# An antibody Fv against a bacterial molybdopterin synthase sulfur carrier subunit

The binder covers a largely nonpolar surface of the molybdopterin synthase sulfur carrier subunit, formed by strand residues, nearby loops and the C-terminal tail. An arginine and an aspartate sit together at one edge. All structures and changes in binding described here come from computation, not experiment.

Target sequence: MNVHVRLFATLSAYLPQPADGDSLTLVLDEGATVGQVMQLLQIPEDFPCLTVVNGRDAGPERVLADADVLTMFPPLAGGA

Starting design: VH: DVQLQESGPSLVKPSQTLSLTCSVTGDSISSRYWSWIRKFPGNRLEYMGYVDSSGKAYYNPSLKSRISITRDTSKNQYYLDLNSVTTEDTATYYCANAFLEYWGQGTLVTVSA VL: DIVLTQSPATLSVTPGNSVSLSCRASQSVSNFLHWYQQKSHESPRLLIKFASTLESGIPSRFSGSGSGTDFTLSINSVETEDFGMYFCQQAYDAPVTFGGGTKLEIK

Co-folded model of the target and the binder:
Amino acid sequence: MNVHVRLFATLSAYLPQPADGDSLTLVLDEGATVGQVMQLLQIPEDFPCLTVVNGRDAGPERVLADADVLTMFPPLAGGA
Amino acid sequence: DVQLQESGPSLVKPSQTLSLTCSVTGDSISSRYWSWIRKFPGNRLEYMGYVDSSGKAYYNPSLKSRISITRDTSKNQYYLDLNSVTTEDTATYYCANAFLEYWGQGTLVTVSA
Amino acid sequence: DIVLTQSPATLSVTPGNSVSLSCRASQSVSNFLHWYQQKSHESPRLLIKFASTLESGIPSRFSGSGSGTDFTLSINSVETEDFGMYFCQQAYDAPVTFGGGTKLEIK
């Protein structure tokens, strides 16, 4: 399945090259989660990203579907 | 439609803990990121922190270790605790989603002897 | 922290006229700047997201422009319900910060 991923602000440093600005399309196995995408992009698992799927807030356990748009933001506040 | 409502005391004495509740309707709190914001006299806004979908909280460094944000998914509520308050913590406190799209009505908390 | 400086602090306008409100960031925030309205005795309302995208349900007389450090909120033909406070907010780097606000009041 295809998922469109957008990495906003300072997170764009995790985009592999070449990339289309701040985004890429990933081909994933069915049942893939937001957390698994983070692992694929080598974003540290303890990095406090905020994630949005199709305009709605979502956690790392959210299961993705074909043509989903996953947007990721850096932290809005300090660390835990 | 998502709706948020703050509740708690309107008056807190210095050195005490300020404790507020946000009640959420129209969505499950476990599926979104939720925040607390305050507005001081003089219209200065401060983003206090937020809690993620797993219940982990992230805080503005300006509040150091005085702040705690927790949640109860069975009640669809999340909470603010601010320890060791002073008169400088007098503000209107708002709950909102972390991206600040949906806001509660706000509750004025006065810290006074 | 990223400082947002709004000007003017107060803007007096006759209904029907147009206005522009300024927000300047202490460093680039790209387009990660949002605008809010807060009327007396109400909570803030999101007007503009990502510098220029109008939030659903917001009248088209509101518009936003700018990127980087200099941003503008424009209100075309101000209506009586538009009076109140306006805040900019950045979401580029933690912590989220707000401007000091511009009060829009009747002339």
């Amino acid at each position: 399945m295809n998922v469109h991923v957008r990495l906003f602000a300072t997170l764009s440093a995790y985009l592999p090259q070449p990339a289309d600005g701040d985004s890429l399309t990933l081909v994933l196995d069915e049942g893939a989660t937001v957390g698994q995408v983070m692992q694929l992009l080598q974003i540290p698992e303890d990095f406090p990203c905020l994630t949005v799927v199709n305009g709605r807030d979502a956690g790392p356990e959210r299961v993705l579907a074909d043509a989903d748009v996953l947007t990721m933001f850096p932290p809005l506040a300090g660390g835990a | 439609d998502v709706q948020l409502q703050e509740s708690g005391p309107s008056l807190v004495k210095p050195s005490q803990t300020l404790s507020l509740t946000c009640s959420v309707t129209g969505d499950s709190i476990s599926s979104r990121y939720w925040s607390w914001i305050r507005k001081f006299p003089g219209n200065r806004l401060e983003y206090m922190g937020y809690v993620d979908s797993s219940g982990k909280a992230y805080y503005n460094p300006s509040l150091k270790s005085r702040i705690s944000i927790t949640r109860d998914t069975s009640k669809n509520q999340y909470y603010l605790d601010l320890n060791s308050v002073t008169t400088e913590d007098t503000a209107t406190y708002y709950c909102a989603n972390a991206f600040l799209e949906y806001w509660g009505q706000g509750t004025l908390v006065t810290v006074s002897a | 922290d990223i400082v947002l400086t709004q000007s003017p602090a107060t803007l007096s306008v006759t209904p029907g006229n147009s206005v522009s409100l300024s927000c300047r960031a202490s460093q680039s925030v790209s387009n990660f700047l949002h605008w809010y309205q807060q009327k007396s005795h109400e909570s803030p309302r999101l007007l503009i997201k990502f510098a220029s995208t109008l939030e659903s349900g917001i009248p088209s007389r509101f518009s936003g422009s700018g990127s980087g450090t200099d941003f503008t909120l424009s209100i075309n033909s101000v209506e009586t319900e538009d009076f109140g406070m306006y805040f900019c907010q950045q979401a580029y780097d933690a912590p989220v910060t707000f401007g000091g606000g511009t009060k829009l009041e009747i002339k």

Binder residues are labelled VH or VL, and unlabelled residues belong to the target. Numbering is sequential along each chain and follows no antibody scheme. Each trial modifies the incumbent, the best design so far, and is compared with it.

## Trial 1: VH Y59R/VL Y92I

With VH Y59R/VL Y92I, predicted affinity falls sharply. In the incumbent, VH Tyr59 in CDR-H2 forms a backbone-to-backbone hydrogen bond with Gly78, and VL Tyr92 in CDR-L3 rests against Ala9. The variant cannot be placed reliably on the target, so its contacts are unknown and neither substitution can be singled out. Both tyrosines stay.

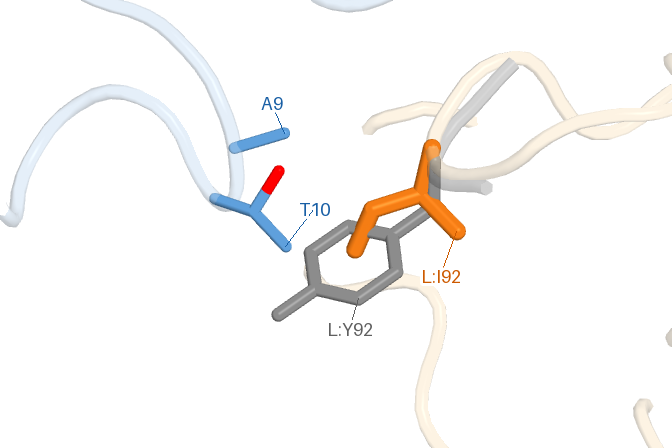
VL Y92I near Ala9 and Thr10, overlaid on the incumbent's pose, with the old side chain gray, the new one orange and target residues blue. Throughout, dashed lines are the polar contacts of just the one model drawn; a bond that most other predictions lack is treated as absent in the text.

## Trial 2: VH F99Y

VH F99Y is predicted to bind far worse. VH Phe99 in CDR-H3 lies against Leu50, Val52, Asp57, Phe73 and Leu76. Tyrosine adds a hydroxyl that may be costly to bury in such mostly nonpolar surroundings, although no dependable pose emerges to show this. Phenylalanine is kept.

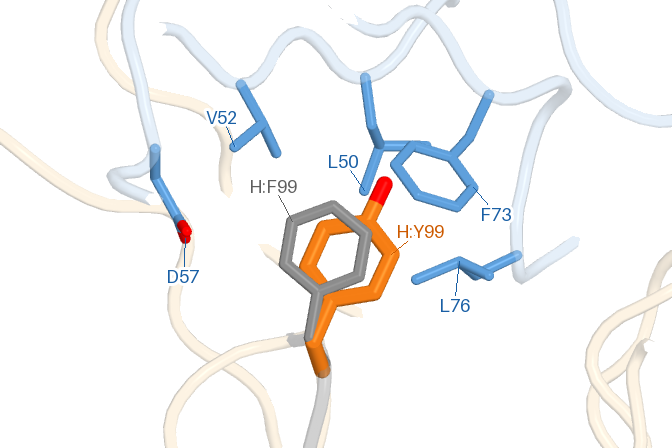
VH F99Y overlaid on the incumbent's pose, among Leu50, Val52, Asp57, Phe73 and Leu76.

## Trial 3: VH Y50Q

Predicted binding is much weaker with VH Y50Q. The ring of VH Tyr50 in CDR-H2 covers Leu50, Leu76 and Ala77, linking a strand to the tail. The variant's position is uncertain, but glutamine probably cannot replace that broad, flat face. The incumbent stands.

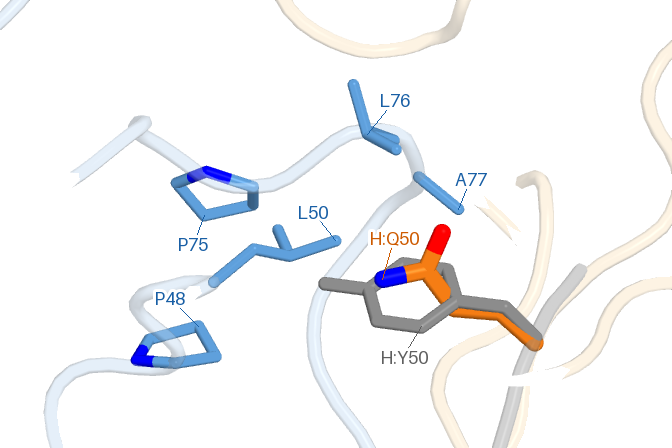
VH Y50Q overlaid on the incumbent's pose, near Leu50, Leu76 and Ala77.

## Trial 4: VH N97K

VH N97K makes the Fv far less likely to bind, by the model. VH Asn97 in CDR-H3 only grazes Asp57. Lysine could in principle pair with that carboxylate, but no well-defined complex results. The longer, charged side chain may not fit at the base of the loop, and asparagine remains.

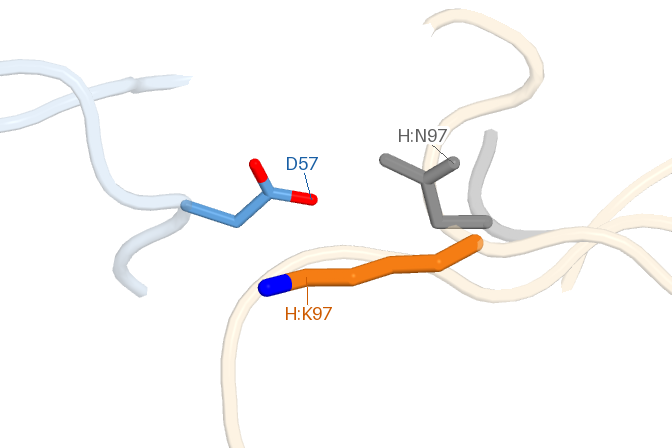
VH N97K beside Asp57, overlaid on the incumbent's pose.

## Trial 5: VH A57V/VL A94M

Predicted affinity drops steeply with VH A57V/VL A94M. VH Ala57 in CDR-H2 has no consistent contact with the target, while VL Ala94 in CDR-L3 fits against Pro75 and Ala77. Methionine might crowd the tail, or valine might disturb its own loop. The variant's uncertain placement leaves this open, and neither is adopted.

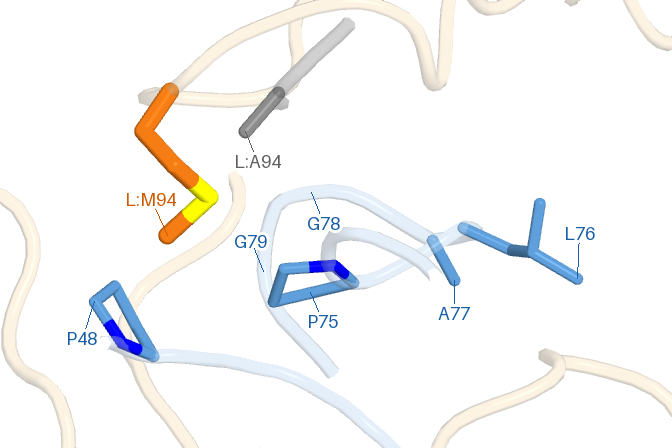
VL A94M near Pro48 and the tail from Pro75 to Gly79.

## Trial 6: VH Y58Q

VH Y58Q is predicted to bind better. VH Tyr58 in CDR-H2 leans on Pro48 and the terminal Ala80, whereas glutamine keeps Pro48 and meets Ala77 instead. A slimmer, more flexible side chain may let the tail settle more comfortably. This variant becomes the incumbent.

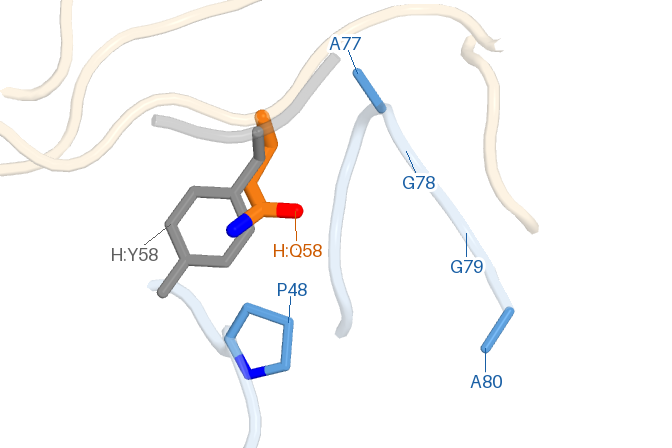
VH Y58Q with Pro48 and the tail from Ala77 to Ala80.

## Trial 7: VH A98V

With VH A98V, predicted binding is far weaker. VH Ala98 in CDR-H3 just brushes Leu50 and Leu76. Valine suits leucine neighbours chemically, but its branched side chain may lack room or shift the adjacent VH Phe99. There is no trustworthy pose to check this against, and alanine stays.

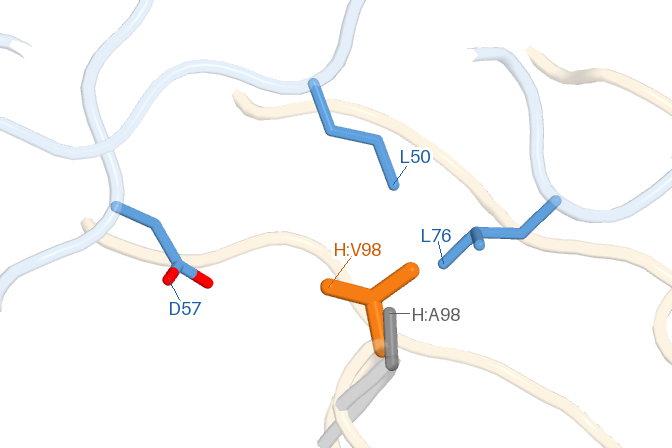
VH A98V near Leu50, Asp57 and Leu76.

## Trial 8: VL V29I

VL V29I leaves predicted affinity essentially unchanged. Neither valine nor isoleucine at this CDR-L1 position makes lasting contact with the target, so the extra carbon appears to be tolerated without adding anything. It is not carried forward.

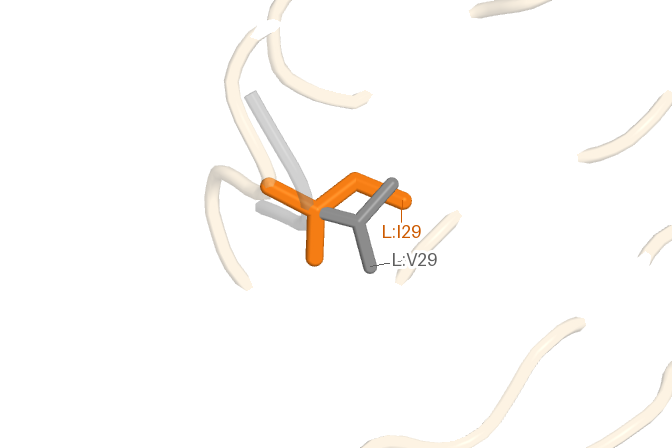
VL V29I, with no target residue close enough to be drawn.

## Trial 9: VH Y50S/VL F32L

The VH Y50S/VL F32L variant is much less likely to bind, by the model. It removes one ring from Leu50, Leu76 and Ala77, and another, in CDR-L1, from Phe8 and Ala9. Its binding position is unresolved. The loss of VH Tyr50 could be enough, given trial 3, but the effect of VL F32L alone is unknown. Both rings are retained.

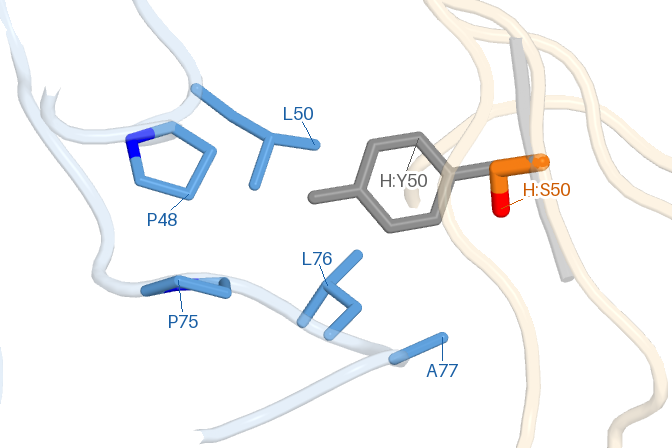
VH Y50S overlaid on the incumbent's pose, near Leu50, Leu76 and Ala77.

## Trial 10: VH R32K

VH R32K causes a large fall in predicted affinity. VH Arg32 in CDR-H1 lies against Asp57, close to the like-charged Arg56. Lysine keeps the positive charge yet yields no convincing pose, which suggests that the flat guanidinium group or its reach matters. The incumbent keeps arginine.

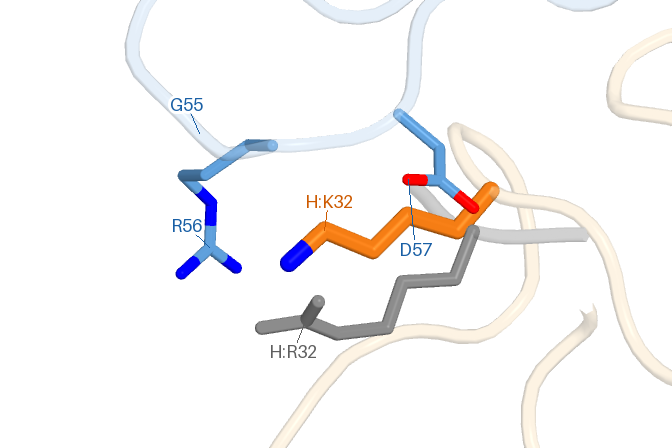
VH R32K overlaid on the incumbent's pose, beside Gly55, Arg56 and Asp57.

## Trial 11: VH Y33A/S53V

Predicted binding is stronger with VH Y33A/S53V. VH Tyr33 in CDR-H1 contacts Leu50 and Asp57, and hydrogen-bonds to Thr51 and to the backbones of Thr51 and Ala58. Alanine gives these up, keeping only the bond from its own backbone to Asp57. In CDR-H2, VH Ser53 scarcely reaches Ala58 and Gly59, whereas valine sits against Asp57 and Ala58.

The new packing may outweigh the lost bonds, or removing the ring may ease crowding. Neither substitution is tested alone, and both enter the incumbent.

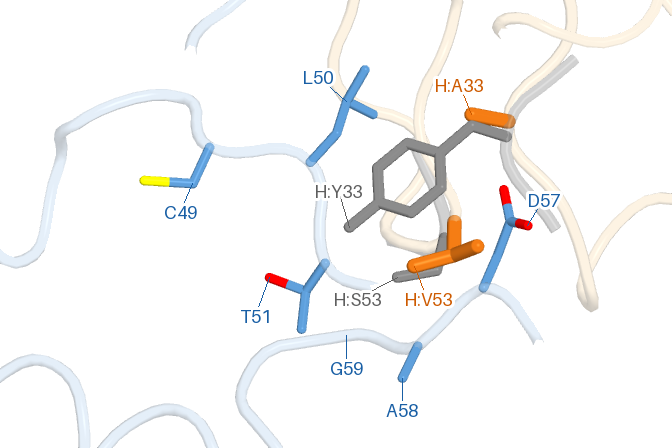
VH Y33A/S53V with Leu50, Thr51, Asp57, Ala58 and Gly59.

## Trial 12: VL A91L

Predicted affinity rises with VL A91L. VL Ala91 in CDR-L3 makes only glancing contact with Ala9 and Leu76, while leucine nestles against Leu76. VH Tyr50 also gains a hydrogen bond to the Leu76 backbone. The larger nonpolar side chain probably fills spare room and steadies the tail, and it is carried forward.

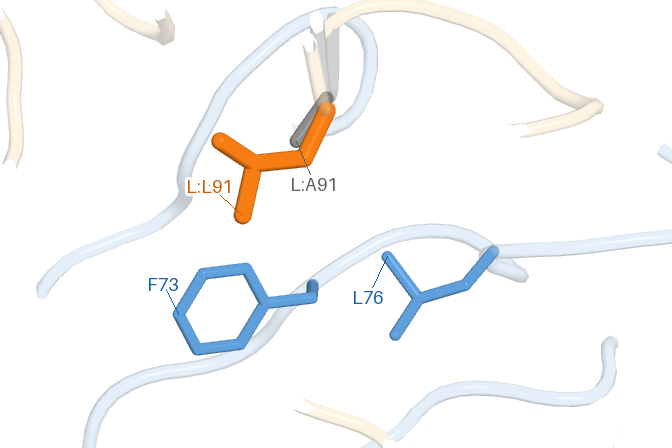
VL A91L beside Phe73 and Leu76.

## Trial 13: VH F99Y

On the updated incumbent, VH F99Y is predicted to bind worse, though less severely than in trial 2. Tyrosine keeps the ring's contacts with Leu50, Val52, Phe73 and Leu76, and also touches and hydrogen-bonds to Asp57. However, VH Arg32 loses its packing against Asp57, and VL Leu91 parts from Leu76. The new bond apparently does not repay the cost of accommodating the hydroxyl, so phenylalanine stays.

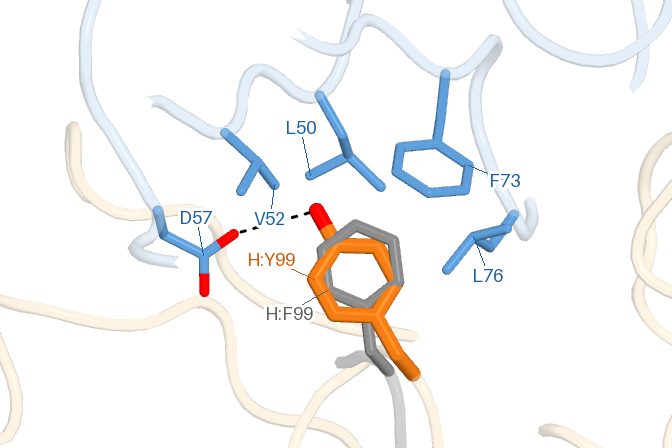
VH F99Y among Leu50, Val52, Asp57, Phe73 and Leu76.

## Trial 14: VL V96P

VL V96P weakens predicted binding greatly. VL Val96 in CDR-L3 presses against Leu76 and shares a backbone-to-backbone hydrogen bond with it. Proline has no amide hydrogen and restricts the loop's shape, either of which could break that pairing. The variant has no reliable docked structure, and valine is kept.

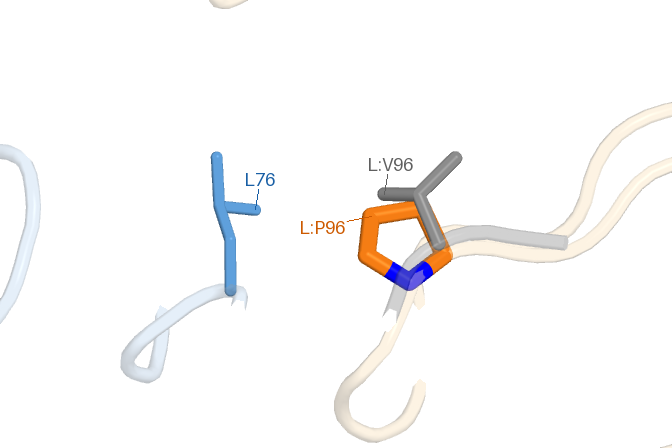
VL V96P next to Leu76.

## Trial 15: VH Y59H

With VH Y59H, predicted binding is about the same. Histidine preserves the backbone hydrogen bond to Gly78, as expected of a contact that does not use the side chain. VL Pro95 gains a contact with Ala77, without evident benefit. The incumbent is unchanged.

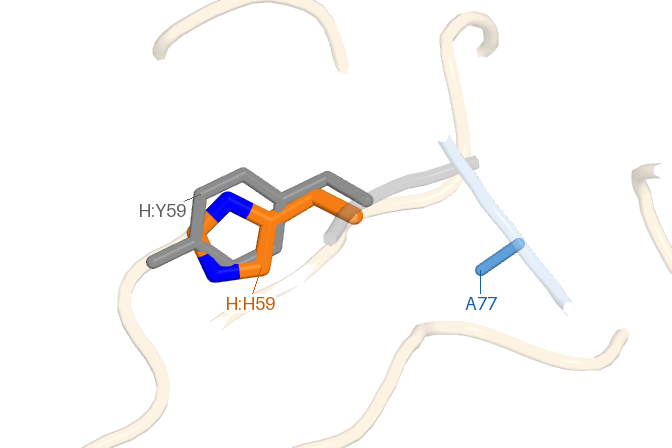
VH Y59H with Ala77.

## The resulting design

The best design is the variant from trial 12, which carries VH Y33A/S53V/Y58Q and VL A91L. It is predicted to bind far better than the starting design, and its modelled interface is moderately confident.

Final design: VH: DVQLQESGPSLVKPSQTLSLTCSVTGDSISSRAWSWIRKFPGNRLEYMGYVDVSGKAQYNPSLKSRISITRDTSKNQYYLDLNSVTTEDTATYYCANAFLEYWGQGTLVTVSA VL: DIVLTQSPATLSVTPGNSVSLSCRASQSVSNFLHWYQQKSHESPRLLIKFASTLESGIPSRFSGSGSGTDFTLSINSVETEDFGMYFCQQLYDAPVTFGGGTKLEIK

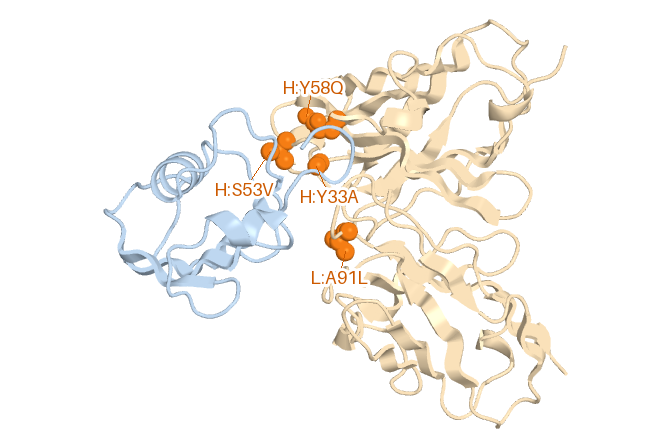
The whole final complex, with the target pale blue, the binder pale orange and side chains that differ from the start as orange spheres.

## What this target wants from a binder

The predictions favor close nonpolar packing on Leu50, Val52, Phe73 and Leu76. This means phenylalanine at VH 99, tyrosine at VH 50 and leucine at VL 91. The tail is held by backbone hydrogen bonds from VL Val96 to Leu76 and from VH 59, as tyrosine or histidine, to Gly78. Beside it, glutamine is preferred to tyrosine at VH 58.

At the charged edge, the predictions favor arginine at VH 32 against Asp57, and alanine at VH 33 combined with valine at VH 53. A salt bridge from VH Asp27 to Arg56 persists from start to finish. So does the aromatic cover from VL Phe32, VL Phe50 and VL Tyr92 around Phe8, Ala9 and Phe73, but none of these residues is tested alone.

The substitutions to avoid, by the model, are tyrosine at VH 99, smaller polar residues at VH 50, lysine at VH 32 or VH 97, valine at VH 98 and proline at VL 96.